User: One arginine stands out on the strand face of this target, a DUF6301 family protein from the Terrabacteria group: its positive charge calls for an acidic partner. Which residues face each other here?
Target sequence: MKADVDGAARIARIASGFDWEWSDRDIPRFCQAAGWRVLHDDRRFGATLGTNLAVPLAMCNVAYDTRLMGTRGSVGEKIAEMRVYVAGSEGAAATEPLPVAVAREFRTRLVEELGPWSEHVGREQDQCFYWRRSGVVVGLALNKSFVLLKVLNPRYERWVKATAAQGAPRRGGAGKI
Starting binder, a 63-residue minibinder: MSKVKYKQYKKKIGDIIIIVQLLEDEGKKFFKIFAEDKDGNIEFLGLKFATPELIEIVEKYFN

Here is the predicted structure of the unmutated complex.
Amino acid sequence: MKADVDGAARIARIASGFDWEWSDRDIPRFCQAAGWRVLHDDRRFGATLGTNLAVPLAMCNVAYDTRLMGTRGSVGEKIAEMRVYVAGSEGAAATEPLPVAVAREFRTRLVEELGPWSEHVGREQDQCFYWRRSGVVVGLALNKSFVLLKVLNPRYERWVKATAAQGAPRRGGAGKI
Amino acid sequence: MSKVKYKQYKKKIGDIIIIVQLLEDEGKKFFKIFAEDKDGNIEFLGLKFATPELIEIVEKYFN
């Protein structure tokens, strides 16, 4: 298991201070601030960013959501969420369980960086901790065998919560694989 | 912008289409995995390294 806890905290800090428009113009701006690069960008499938984190899968997925585009007051807004791989293994070890100590280290370090979390959801090997900041939601997703740092559009998060409360199928934003 | 090459594989399972994209960056291969629902909405499921063994499995069991 390789983990970049300090890198995750650095990205959380950058994201918290970033002037988000949630448009595709944010991608090159955020990449410049983080020292990342755009590998692929597709309107249907989102963008893939190469990160500088010390992990085997040094990647970030940028998810788009067309429901954000063309809504009242959100013209040009299309980024729903960024998911940054901050811990994991490669090869045969890729299914090894996330060590409790690694999970604790991420939680402790992000609390040092961002203060107490606003919300905690899930249990055991499927948990997420959220920090609601001005203009952004930062999430720490502790999965079975990897860790994601999430950067969420607050309007997208609110939309997903409202949609789930109405019983509609949840799409675009749930942490999987 | 780095070189981006990909292949795409699809398999319909009931009302859901599983989509796997094989991408390469700086000599490393990886999969992006998605689900497309019956309304055409795309959900990102994950990224993982594409080992030769996994590529063979995907090529055997997808279009």

Model: That arginine is the target's Arg37, and in the starting model the binder's Asp25 and Glu26 both form salt bridges with it. Nearby, the target offers greasy side chains such as Leu39, Phe45, Leu57 and Met59. Every structure here, and every rise, fall or tie, is a computed estimate, not a measurement.

User: Take F30I/E43W/L47V, on binder strands 3 and 4. Up, down, or flat: binding after these substitutions?

Model: Down, by a large predicted margin, so the starting design remains the parent. There, Phe30 packs against target Thr48 and Met59, Glu43 lies against target Arg171, and Leu47 covers target Met59 and Tyr85 while its backbone hydrogen-bonds to Tyr85. The variant's modelled pose is unreliable, so its new contacts can't be read. One likely factor is that tryptophan cannot offer Arg171 the negative charge of glutamate.

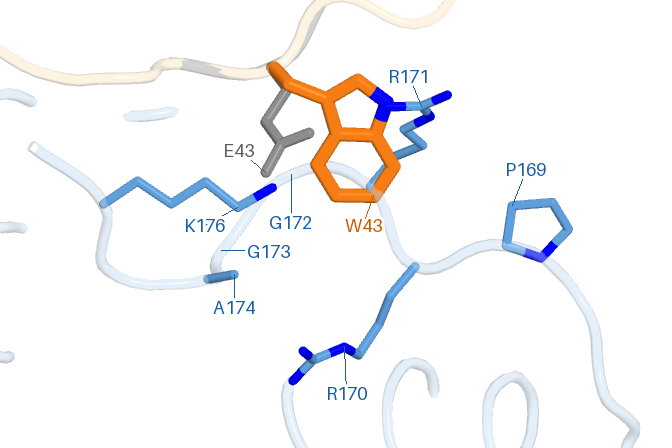
E43W laid onto the earlier design's pose, near target residues Arg170, Arg171 and Lys176; the old side chain is gray, the new one orange and the target blue. Throughout, dashed lines are the polar contacts of just the one model drawn; the description keeps to bonds found in a majority of the models.

User: Next, M1E/K28I/L45F. Can this variant out-bind the parent?

Model: No, it is predicted to fall short, and the parent stays. Leu45, on strand 4, packs on target Ile177 and shares a backbone hydrogen bond with it. Phe45 loses both and only grazes target Gly172 and Gly173. Glu1 and Ile28 find no lasting partner. Glu43 gains a salt bridge with target Arg170, but the bulkier ring at 45 probably disturbs the edge by Ile177.

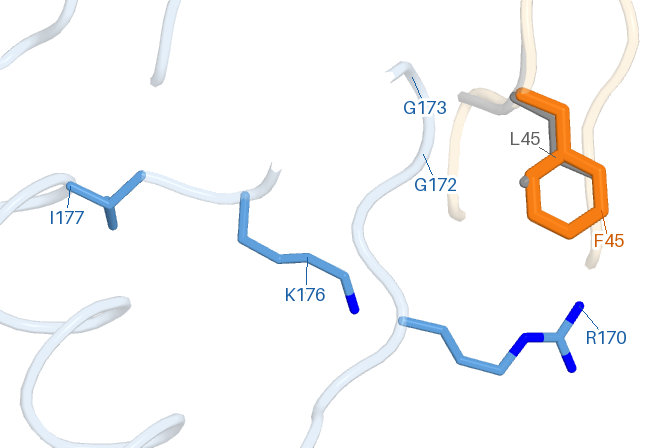
L45F beside target residues Gly172, Gly173, Lys176 and Ile177.

User: Is Y6D/K32L/F34W tolerated without loss of affinity?

Model: No, predicted affinity drops sharply, and the parent is unchanged. In it, Tyr6 packs on target His40, Phe34 on target Phe45, and Lys32 hydrogen-bonds to target Thr48 and Asn61. No trustworthy pose emerges for the variant. Leucine cannot make lysine's hydrogen bonds, which may be part of the cost, though the three substitutions can't be separated.

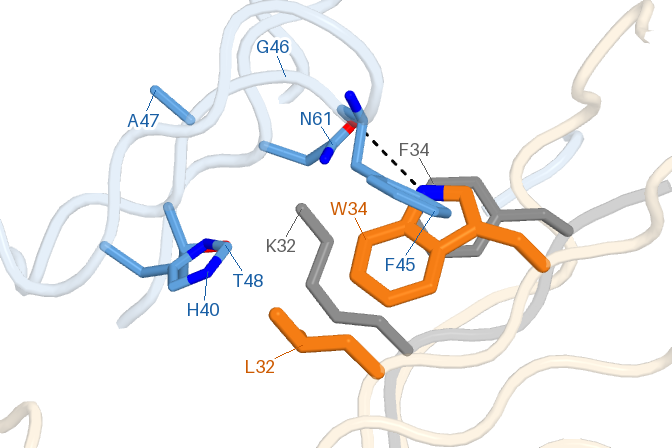
K32L and F34W near target residues Phe45, Thr48 and Asn61.

User: Which direction does the affinity for the target move with D25R/K48L?

Model: Downward, according to the prediction; the parent holds. Asp25, on strand 2, pairs with target Arg37 and touches target Leu39. Arg25 still reaches Leu39 but sets positive charge against positive charge, a plausible reason for the loss. Leu48 does gain packing on target Ile177, where Lys48 only brushed target Leu57.

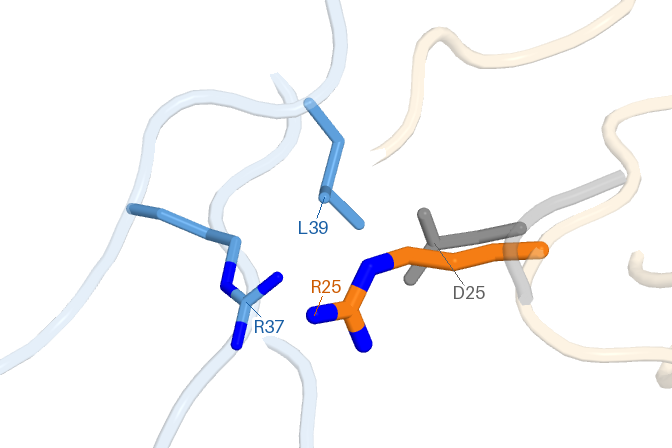
D25R facing target residues Arg37 and Leu39.

User: Now Y6F/A35K/L47M. Can you tell me whether binding gets worse or better with this variant?

Model: Better, most likely, and this becomes the new parent. Met47 keeps Leu47's contacts with target Met59 and Tyr85, including the backbone hydrogen bond, and adds packing on target Leu57. A long, flexible, nonpolar side chain plausibly suits that patch. Phe6 loses Tyr6's steady contact with target His40, and residue 35 touches nothing before or after, so the gain can't be assigned to one substitution.

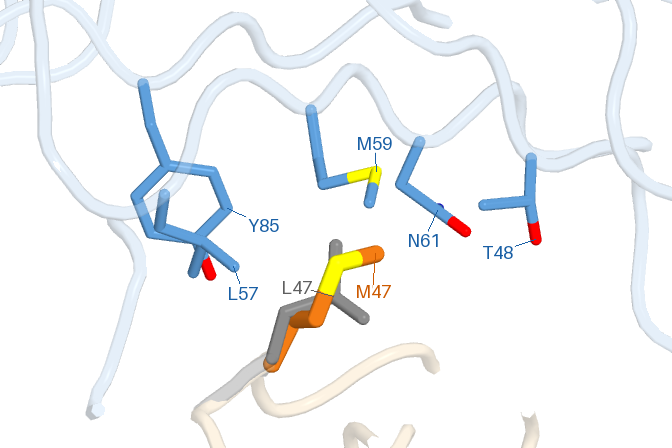
L47M among target residues Leu57, Met59 and Tyr85.

User: Does the K32F/F34L/E36D variant, all on strand 3, bind the target less or more avidly than the parent?

Model: Far less avidly, by prediction, so the parent remains. Its Lys32 hydrogen-bonds to target Thr48 and Asn61, Phe34 packs on target Phe45, and Glu36 forms a salt bridge with target Arg44. The variant's pose is too uncertain to show what replaces them. Phenylalanine at 32 cannot form lysine's side-chain hydrogen bonds, which may contribute.

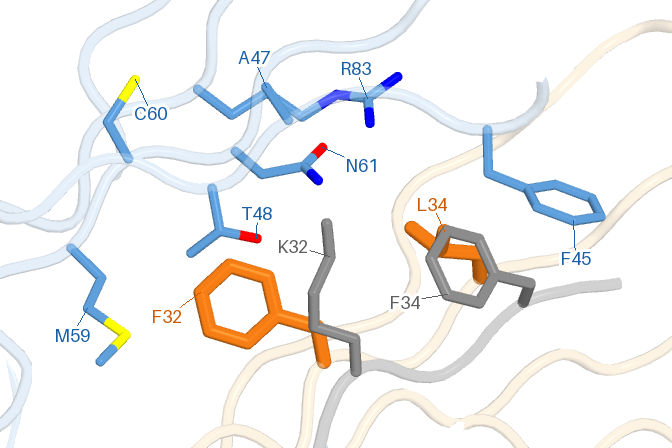
K32F and F34L near target residues Phe45, Thr48 and Asn61.

User: Up, down, or flat: binding after I33K/F44Q/L45W?

Model: Flat, as predicted, and the parent is kept. Lys33 gives up Ile33's packing on target Ile177, Gln44 merely skims target Asn61 and Arg67 where Phe44 packed on Asn61 and Arg83, and Trp45 touches Ile177 as lightly as Leu45 did. Elsewhere, Leu23 gains target Thr48 and Glu26 packs on target Arg37. Those gains may offset the losses, but the contacts don't settle it.

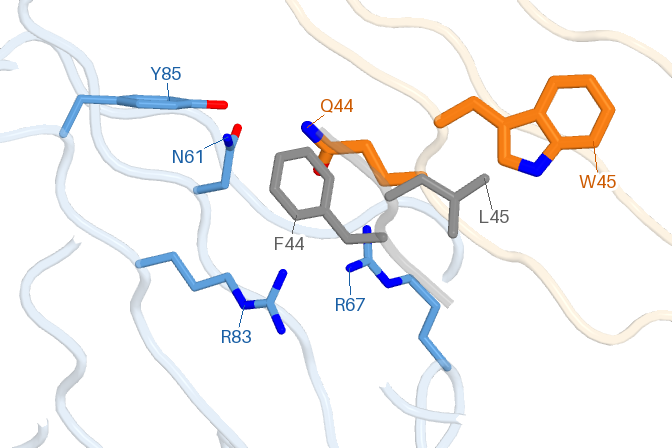
F44Q and L45W near target residues Asn61, Arg67, Arg83 and Tyr85.

User: Can the E36Q/M47E variant out-bind the parent?

Model: No, the model expects weaker binding, and the parent stands. Gln36 only skims target Arg44, having lost the charge behind Glu36's salt bridge. Glu47 still packs on target Leu57, Met59 and Tyr85 and hydrogen-bonds to Asn61 and Tyr85, but Met47's backbone bond to Tyr85 is gone. Losing the charge pair at 36 is a likely cost; the share of each substitution is unknown.

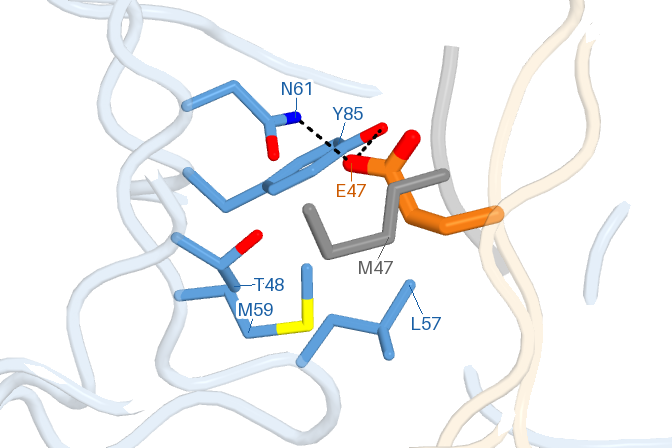
M47E among target residues Leu57, Met59, Asn61 and Tyr85.

User: Is E26D/E43R/F44Y tolerated without loss of affinity?

Model: No, affinity is predicted to fall, and the parent is retained. Glu26 has a salt bridge with target Arg37; Asp26, with the same charge on a shorter side chain, has no steady contact, perhaps because it reaches less far. Tyr44 keeps target Asn61 and gains a hydrogen bond to target Tyr85, but leaves target Arg83. Residue 43 has no steady partner in either version.

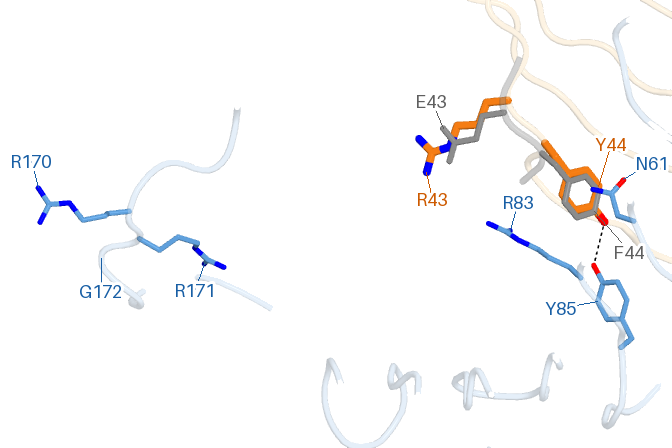
F44Y and E43R near target residues Asn61, Arg83, Tyr85 and Arg171.

User: Which direction does affinity move with D25Y/K32R/M47I?

Model: Sharply downward in the prediction; the parent does not change. Tyr25 packs on target Leu39 and Gly50 and hydrogen-bonds to the backbone of target Thr51, but it has no charge to pair with Arg37, a probable penalty. Arg32 keeps lysine's bonds to target Thr48 and Asn61 and adds one to the backbone of target Phe45. Ile47 retains Met47's packing but not its backbone bond to target Tyr85.

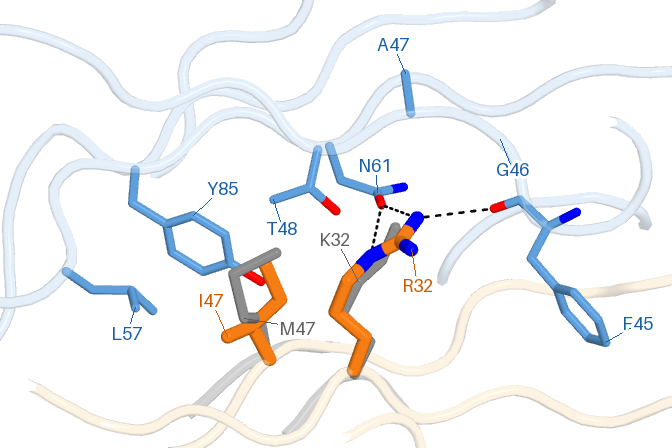
K32R and M47I near target residues Phe45, Thr48, Leu57, Asn61 and Tyr85.

User: With I19V/F49I, does binding to the target get worse or better?

Model: Better, most likely, so this variant is the new parent. Val19 still packs on target Phe45. Ile49 keeps target Pro56 and Glu90 while releasing Leu57, so smaller nonpolar side chains appear sufficient at both places. Lys32 also gains a hydrogen bond to the backbone of target Ala47, and Leu23 packs on target Thr48. Which substitution matters more is unresolved.

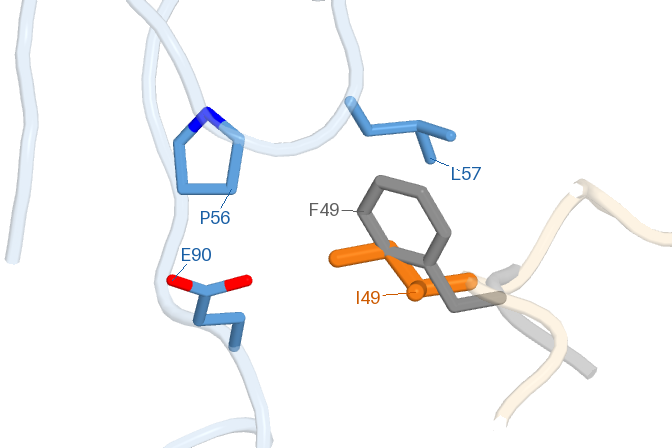
F49I beside target residues Pro56, Leu57 and Glu90.

User: Does F30R/M47E bind less or more avidly than the parent?

Model: Much less avidly, the prediction says, and the parent stays in place. Arg30 still lies against target Leu57 and Met59, as Phe30 did. Glu47 keeps Leu57 and hydrogen-bonds to target Asn61, but loses Met47's contacts with target Met59 and Tyr85. The whole pose shifts as well. Putting two charged side chains into a largely nonpolar patch is a plausible cause.

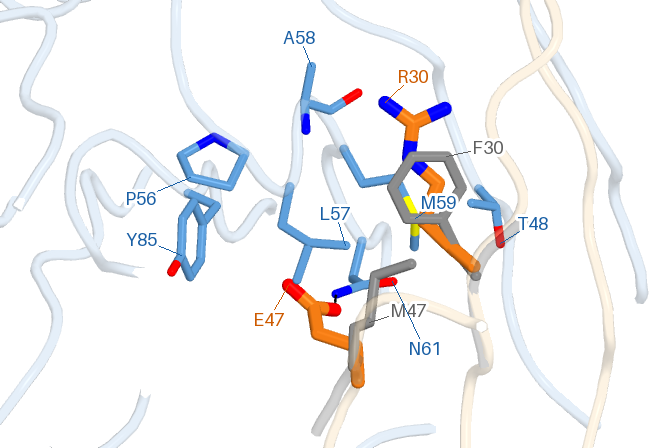
M47E and F30R near target residues Leu57, Met59, Asn61 and Tyr85.

User: Up, down, or flat: binding after V4I/F30K/K32R?

Model: Down, with a large predicted loss; the parent carries on. Ile4 actually gains packing on target Leu39, and Lys30 still covers target Leu57 and Met59. Arg32 holds target Thr48 and Asn61 but exchanges a hydrogen bond to the backbone of Ala47 for one to that of Phe45. These contacts don't explain so large a drop, though a charge at 30 may sit poorly beside nonpolar neighbors.

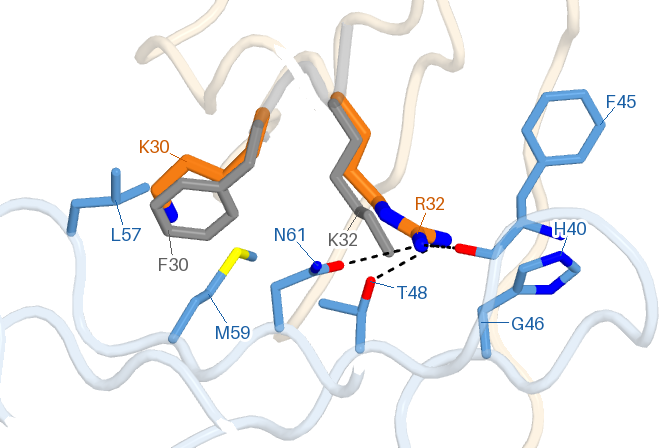
K32R and F30K near target residues Phe45, Thr48, Leu57, Met59 and Asn61.

User: Can K11L/F34V/K48M out-bind the parent?

Model: Yes, it is predicted to, and it becomes the new parent. Val34 still packs on target Phe45, Met48 brushes target Leu57 just as Lys48 did, and Leu11 touches nothing. Elsewhere, Gln8 now packs on Phe45, Phe44 regains target Arg83, and Lys10 no longer sits near the like charge of target Arg44. That last relief may help, but no single substitution can claim the gain.

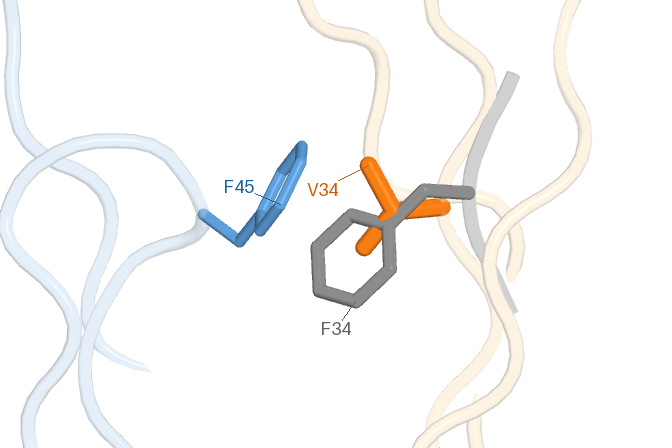
F34V against target residue Phe45.

User: Is F6L/F30R/M47F tolerated without loss of affinity?

Model: No, predicted affinity is lost, and the parent remains. Leu6 packs on target His40 as Phe6 did. Phe47 keeps all of Met47's contacts and adds target Cys60 and Asn61. Arg30 holds target Met59 and hydrogen-bonds to the backbone of Pro56, but drops Leu57. More contact at 47 evidently doesn't ensure a better prediction; the charge at 30 may be one cost.

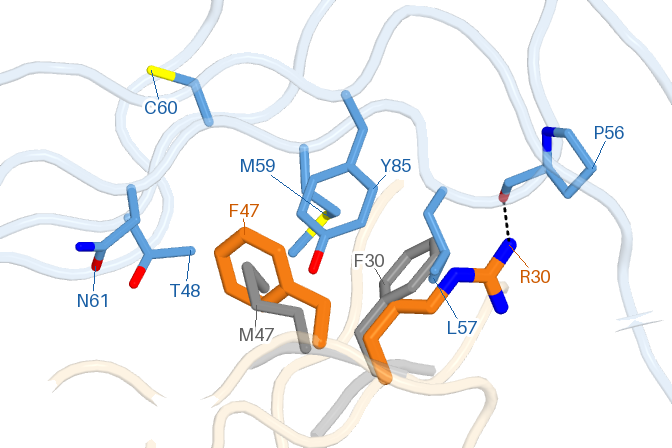
M47F and F30R near target residues Pro56, Leu57, Met59, Cys60 and Tyr85.

User: Which direction does affinity move with L23S/F30W?

Model: Downward, by prediction, leaving the parent as it was. Ser23 loses Leu23's packing on target Thr48, plausibly because it is smaller and more polar. Trp30 touches target Leu39, Thr48 and Met59 but gives up Leu57. Gln8 also leaves target Phe45, and Asp25 loses its packing on Leu39 and Met59.

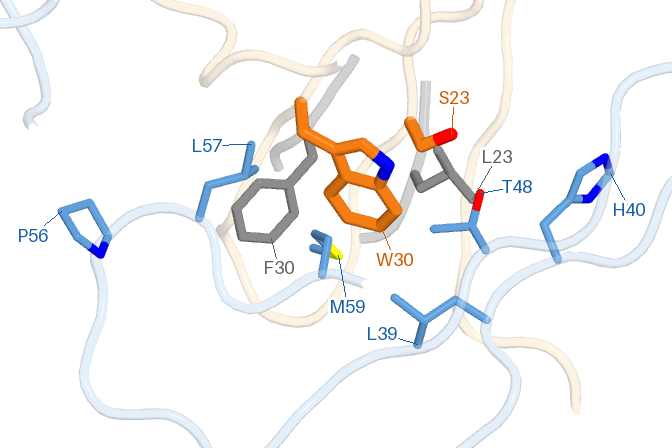
F30W and L23S near target residues Leu39, Thr48, Leu57 and Met59.

User: Which design stands as the overall best, then?

Model: The K11L/F34V/K48M variant, which also carries the substitutions from the two earlier improvements. It is predicted to bind far better than the starting design.
Final binder: MSKVKFKQYKLKIGDIIIVVQLLEDEGKKFFKIVKEDKDGNIEFLGMMIATPELIEIVEKYFN

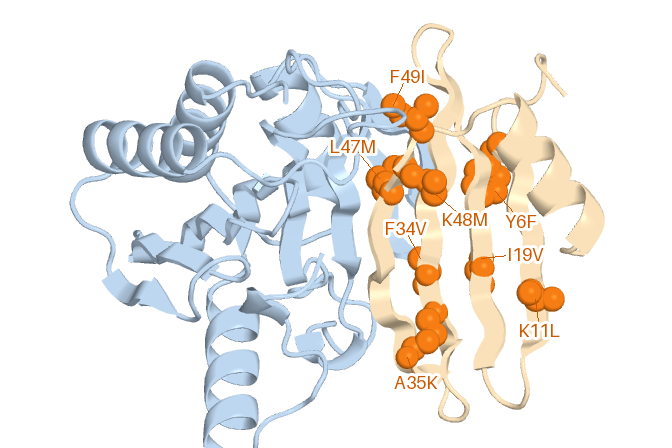
The whole final complex, with the target pale blue, the binder pale orange and the side chains that differ from the start shown as orange spheres.

User: What does this target want from a binder?

Model: The predictions favor acids facing the target's arginines: Asp25 and Glu26 toward Arg37, and Glu36 toward Arg44. Every replacement tried there came in a losing combination, including swaps that kept the charge but changed the length.

They also favor Lys32, with its hydrogen bonds to target Thr48 and Asn61. Nonpolar replacements fared badly, and so did arginine, even though it kept those bonds. Phe30 and Met47 look best suited to the patch around target Leu57 and Met59; charged replacements are best avoided, and the other nonpolar ones tried also lost, always alongside other substitutions.

Around target Phe45, valine serves at 19 and 34, while isoleucine at 49 suits target Pro56. The edge near target Ile177 may be more forgiving, since one triple substitution there was neutral, yet L45F and F44Y each appeared in a losing set. As substitutions always came in groups, these are leanings about positions, not proven single effects.